Nanobody mutants against 3-demethylubiquinone-9 3-methyltransferase

The target was 3-demethylubiquinone-9 3-methyltransferase from Coriobacteriia.

Target sequence, possibly one domain of the protein: MRDNEHSQYQTVLPGDTGAPEYGELQHLVDGLFEDDPKRLVSKIDVLVRADIEGICGDLREVVDLLPGGRYTRRRLCDQMNSIITAHGWGYSYGTVY

Starting nanobody, numbered sequentially along the chain: DVQLVESGGGLVQPGGSLRLSCAASGRTDSILAMGWFRQAPGKEREFIGAILFESGFIYYALSEKGRFTISRDNSKNTLYLQMNSLRPEDTAVYYCAAIGLSPGNPNKLIFYWGQGTLVTVSS

Here is the predicted structure of the unmutated complex.
């Protein structure tokens, strides 16, 4: 069994469950704050990082829909999760912390 | 409408240092970030690091252990990559990249790439 760290659960089935891109937003968020967990990031910072990491499709739309402004990690995650939930994407792509 | 020209590549001995430069020209006022990538023979292109123009933040790929330093000269629209303690596995074509806003759509970004400069590290 290949362990996906947090998600080797049978609820992640190809038909109705997590998409192949599951976890990509978490990786983006982790990277934005790794060297300074208390840094504020702007929407432009997030957009640039998403491009560098090749985030596209539905997940790119989550980034595109972020309001302008500066974010702590917590506020960025809250805003992303709000967008994910509003689209019904929590099951497919997960939420972020 | 942005042009990037890398320079400074060449042959260097292991343990040596090299400074790469990337001059941007054209519509440079649209640039939001600049960065460095590299591609070793037979491998995929690898991110090294970038500077975000609005915040001034510089961030590096997790795999870089502080041997490489990115800096910028705003007055010349020039990005630098200082490489120290070079190893044979750093041999690659090094690419400068710029990221800017698409004309007409502020949520779309366009990548601009230089042609690359070869760095060879060999004893």
């Amino acid at each position: 069994m290949r362990d996906n760290e947090h998600s080797q659960y049978q609820t992640v089935l190809p038909g109705d469950t997590g998409a192949p891109e599951y976890g990509e937003l978490q990786h983006l968020v982790d990277g934005l704050f790794e060297d300074d967990p208390k840094r504020l990031v702007s929407k432009i910072d997030v957009l640039v990082r998403a491009d560098i990491e090749g985030i596209c499709g539905d997940l790119r739309e989550v980034v595109d829909l972020l309001p302008g402004g500066r974010y702590t990690r917590r506020r960025l995650c809250d805003q992303m999760n709000s967008i994910i939930t509003a689209h019904g994407w929590g099951y497919s792509y997960g939420t972020v912390y | 409408d942005v042009q990037l020209v890398e320079s400074g590549g060449g042959l260097v001995q292991p343990g040596g240092s090299l400074r790469l430069s990337c001059a941007a020209s054209g519509r440079t006022d649209s640039i939001l970030a600049m960065g460095w990538f590299r591609q070793a023979p037979g491998k995929e292109r690898e991110f090294i690091g970038a500077i975000l123009f609005e915040s001034g933040f510089i961030y590096y790929a997790l795999s870089e252990k502080g041997r490489f330093t990115i800096s910028r000269d705003n007055s010349k629209n020039t990005l630098y990559l200082q490489m120290n303690s070079l190893r044979p596995e750093d041999t690659a074509v090094y690419y400068c990249a710029a990221i800017g806003l698409s004309p007409g759509n502020p949520n779309k970004l366009i990548f601009y790439w230089g042609q690359g400069t070869l760095v060879t590290v060999s004893s």

All structures and outcomes below came from a structural model and are plausible predictions that were never checked by measurement.

The first mutant carried A33->L in the binder's CDR1, and computed binding went down. Neither it nor the starting design could be placed reliably on the target, so no contacts explained the drop. The starting design remained the current lead.

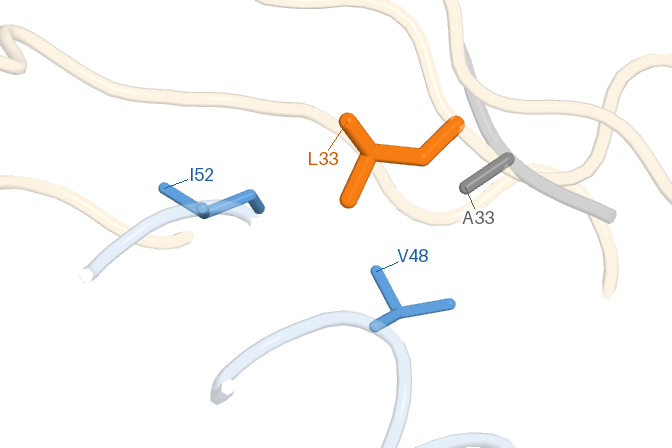
Binder mutation A33->L, with the old side chain in gray, the new one in orange and target residues V48 and I52 in blue. Dashes in these pictures mark polar contacts in a single prediction; the text goes by what most predictions agree on, which may be fewer bonds.

L109->V, in CDR3, left the modelled interaction about the same. The side chain became shorter while staying hydrophobic, but the binding mode was still uncertain and offered no contacts to compare. L109 was kept.

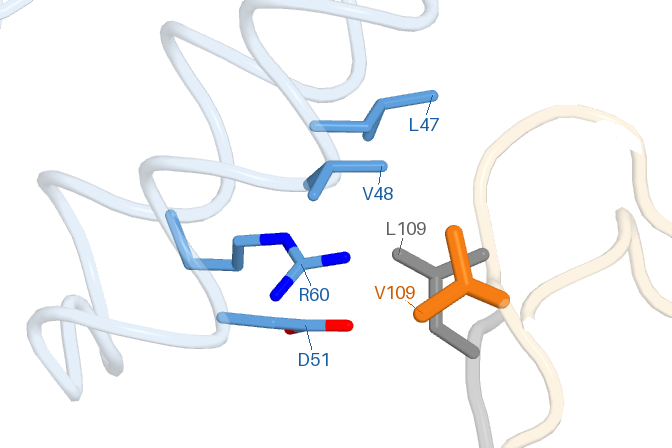
L109->V with target residues L47, V48, D51 and R60.

With L109->Y at the same position, the modelled interaction got weaker. This complex was also too uncertain to show why a larger, aromatic side chain did worse, and the mutation was dropped.

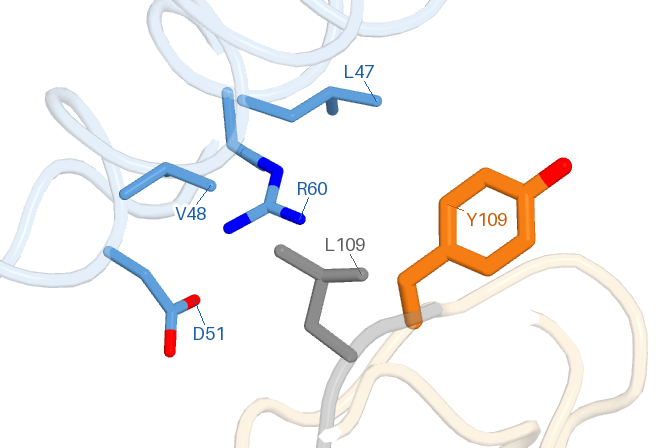
L109->Y with target residues L47, V48, D51 and R60.

Y59->W, in CDR2, made computed binding go up. The nanobody now took a defined position, with W59 lying against target R49 and I52. The broad indole ring probably covered the isoleucine and the aliphatic part of the arginine better than tyrosine could. This mutant became the current lead.

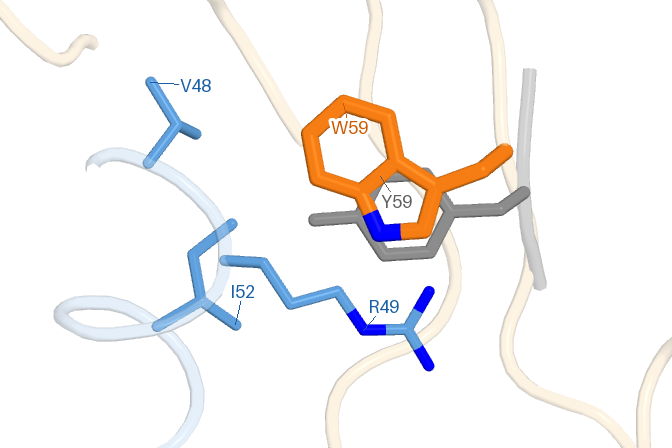
Y59->W with target residues V48, R49 and I52.

L109->Y was tried again, now alongside W59, and computed binding went down sharply. In the current lead, L109 rested against target L47, V48 and D51, whereas the mutant had no dependable placement. That partly hydrophobic patch seemed to fit leucine better than a long, rigid ring with a polar tip. L109 stayed.

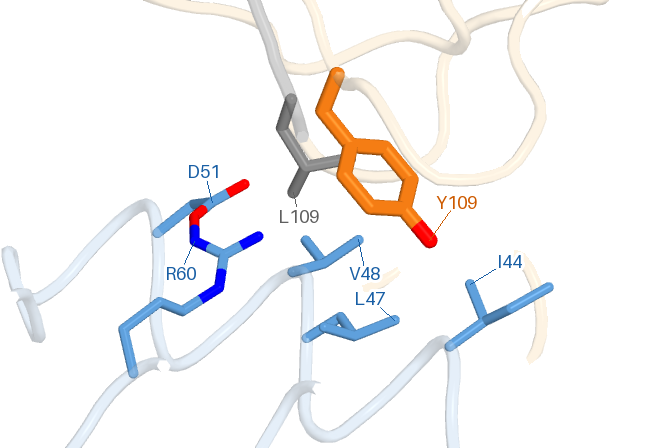
L109->Y with target residues I44, L47, V48, D51 and R60.

After L52->V in the binder's CDR2, the modelled interaction got much stronger. The leucine had touched target D45 and V48, and valine kept only V48. Elsewhere, however, binder L32 reached target I44 and binder S55 formed a hydrogen bond to target D45. The shorter side chain may have let the neighbouring loops settle closer to the target. The mutation was carried forward.

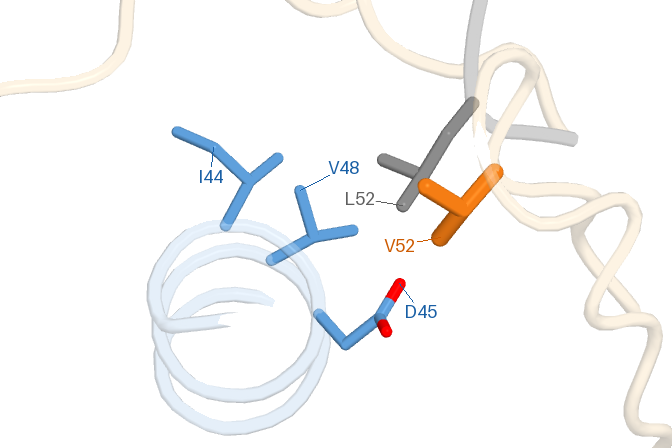
Binder L52->V with target residues I44, D45 and V48.

The next mutant had F57->I, also in CDR2, and its computed binding went up. F57 had contacted target L32 and R39. Isoleucine retained R39, while binder W59 gained a contact with target V48. Removing the phenyl ring plausibly gave the nearby tryptophan room to sit better. I57 joined the current lead.

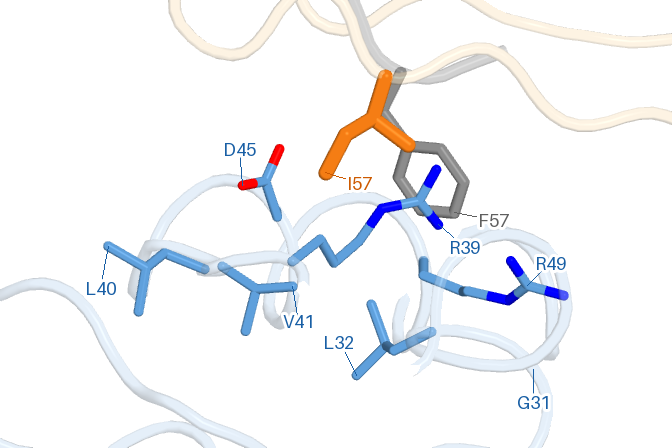
F57->I with target residues including L32, R39 and V41.

Reverting position 59 with W59->Y made the modelled interaction much weaker. Tryptophan had spanned target V48, R49 and I52. Tyrosine kept R49 but otherwise lay against target L32 and D45, hydrogen bonding to the latter. The new bond apparently could not make up for the lost hydrophobic cover of V48 and I52, and W59 was retained.

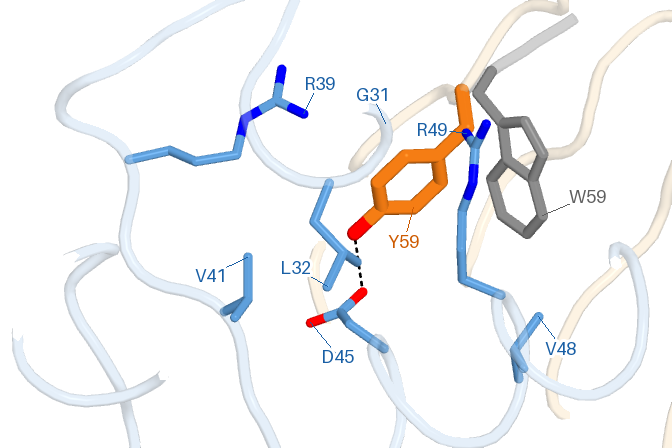
W59->Y with target residues including L32, D45, V48 and R49.

With S55->V in CDR2, computed binding went down steeply. The serine had formed a hydrogen bond to target D45, and the valine mutant could not be positioned with confidence. Valine has no hydroxyl to offer a carboxylate and adds nonpolar bulk beside the charge, either of which could account for the loss. S55 stayed.

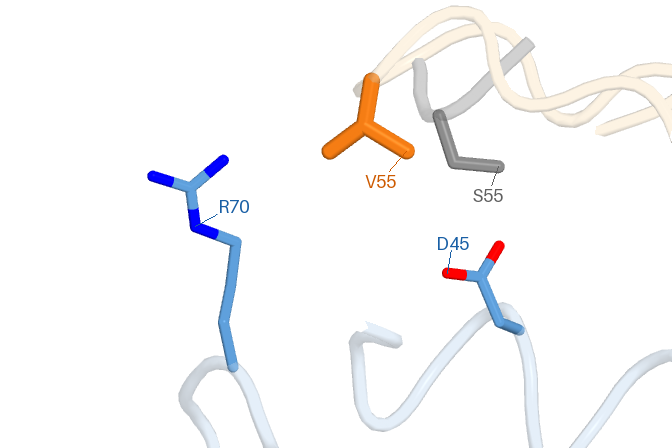
S55->V with target residues D45 and R70.

A33->I, in CDR1, gave a far weaker modelled interaction. The alanine methyl group had sat against target V48, and with isoleucine the binding mode became uncertain. Together with the earlier leucine result, this suggested a space too tight for a large side chain. The current lead was unchanged.

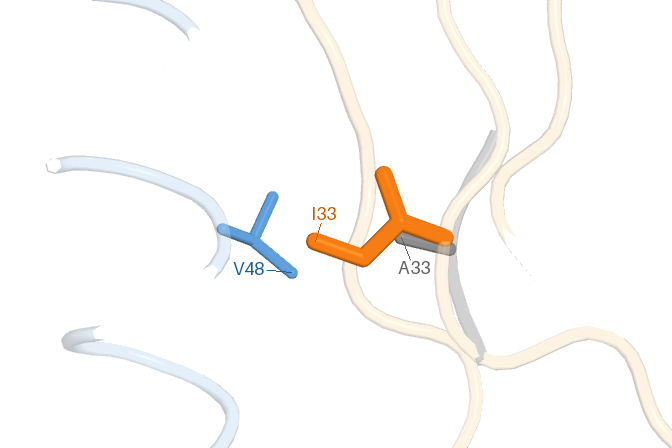
A33->I, laid onto the earlier design's pose, with target residue V48.

When the binder's CDR1 received L32->V, computed binding went up. Both leucine and valine contacted target I44, so the contacts did not explain the gain. Valine has fewer rotatable bonds and may have made the same contact at a lower cost in flexibility. This mutant became the current lead.

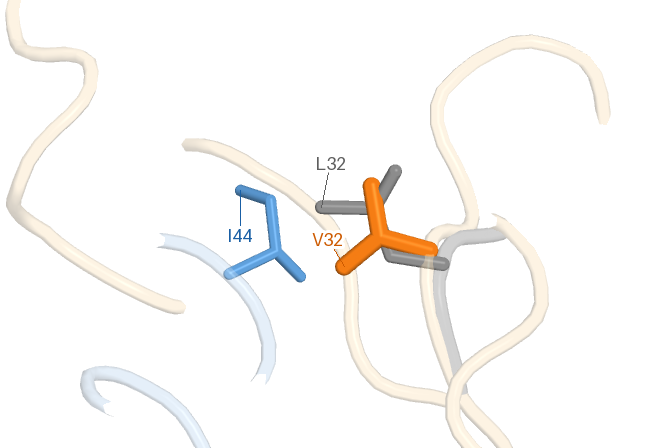
Binder L32->V with target residue I44.

I99->V, in CDR3, left computed binding essentially level. Isoleucine had lain against target V48, which valine only grazed, and binder L109 lost its contact with target L47. These particular contacts appeared to matter little here. The current lead kept I99.

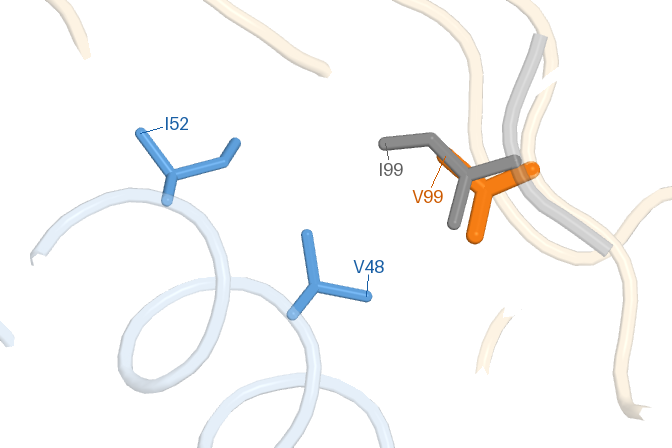
I99->V with target residues V48 and I52.

A double mutant combined A33->M in CDR1 with A50->Y in CDR2, and the modelled interaction got much weaker. M33 still met target V48. A50 had only brushed target I52, whereas Y50 pressed against both V48 and I52. Binder W59 left target R49 and I52 for target L32 and D45, and binder F111 also lost I52, although binder E54 gained a hydrogen bond to target S42. The added bulk probably displaced the tryptophan, but the two mutations' effects could not be separated. Neither was kept.

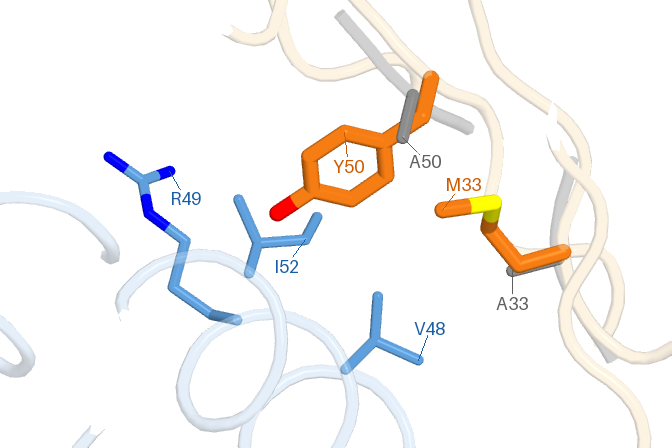
A33->M and A50->Y with target residues V48, R49 and I52.

V52->G in the binder's CDR2 sent computed binding far down. By this stage the valine contacted target I44, D45 and V48, while glycine scarcely reached D45. Binder E54 gained packing and a hydrogen bond with target S42, and binder K65 formed a salt bridge with target E34, but these did not compensate. Since valine also beat leucine, the position seemed to need a compact hydrophobic group that filled the space without crowding it. V52 stayed.

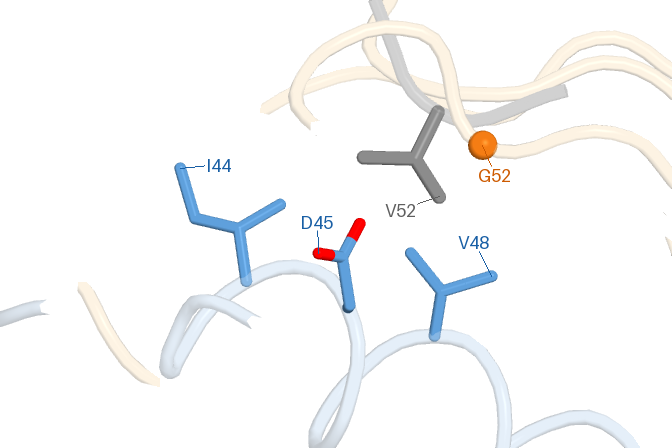
Binder V52->G with target residues I44, D45 and V48.

Pairing E54->I in CDR2 with L101->D in CDR3 made the modelled interaction weaker. E54 had made glancing contact with target S42 and I44, and I54 merely skimmed I44. L101 had rested on I44, but D101 found no stable partner. Replacing that hydrophobic contact with a charge was a plausible cause, though neither mutation was tested alone. Both were dropped.

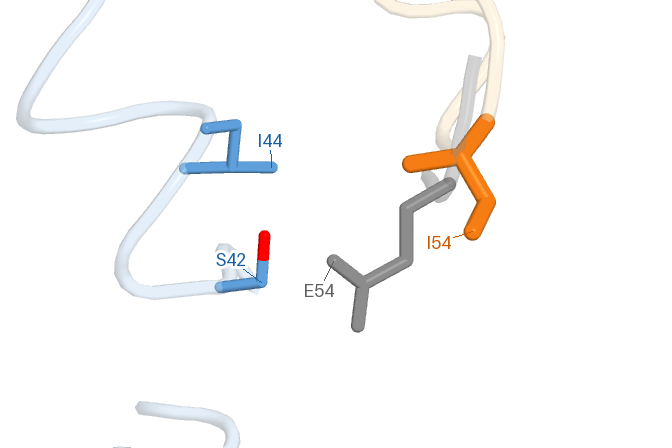
E54->I with target residues S42 and I44.

With G100->T and F111->Y together in CDR3, computed binding went up. Position 100 had no persistent target contact before or after. F111 had touched target D51 and I52, while Y111 stayed against D51 and added a hydrogen bond to it. Binder I99 lost its contact with target V48. The new hydrogen bond may have helped, and threonine may have stiffened the loop, but neither mutation could be credited separately. Both were carried forward.

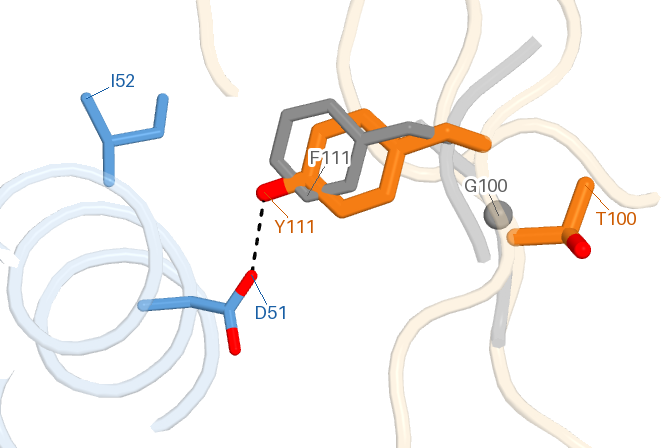
G100->T and F111->Y with target residues D51 and I52.

That mutant was the best design overall, with a far stronger modelled interaction than the start and a confidently predicted interface. It carried L32->V, L52->V, F57->I, Y59->W, G100->T and F111->Y.

Final sequence: DVQLVESGGGLVQPGGSLRLSCAASGRTDSIVAMGWFRQAPGKEREFIGAIVFESGIIWYALSEKGRFTISRDNSKNTLYLQMNSLRPEDTAVYYCAAITLSPGNPNKLIYYWGQGTLVTVSS

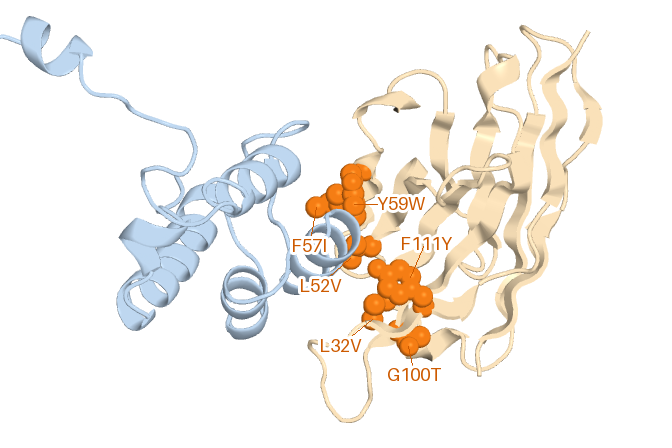
The whole final complex, with the target in pale blue, the binder in pale orange and the side chains that differ from the start as orange spheres.

Overall, the predictions favored a binder that covered the target's helical residues I44, V48 and I52 with closely fitted hydrophobic side chains. On the binder, this meant tryptophan at 59 across target V48, R49 and I52, valine at 52 against target I44, D45 and V48, and alanine at 33 against target V48. Aliphatic residues extended the patch, with binder V32 and L101 on target I44, I57 on target R39 and V41, and L109 on target L47, V48 and D51. The binder's framework residue F47 added cover on target I52.

Around this patch, the predictions favored hydrogen-bond partners for the target's aspartates: serine at 55 for D45 and, less certainly, tyrosine at 111 for D51, tested only with T100. Binder K65 also formed a salt bridge with target D35, and binder N107 hydrogen bonded to target K43 and R60, although neither position was varied. The changes to avoid, by these predictions, were large side chains at binder position 33, leucine or glycine at 52, valine at 55, and tyrosine at 59 or 109. Extra polar contacts did not rescue computed binding when the hydrophobic fit at binder position 52 or 59 was lost.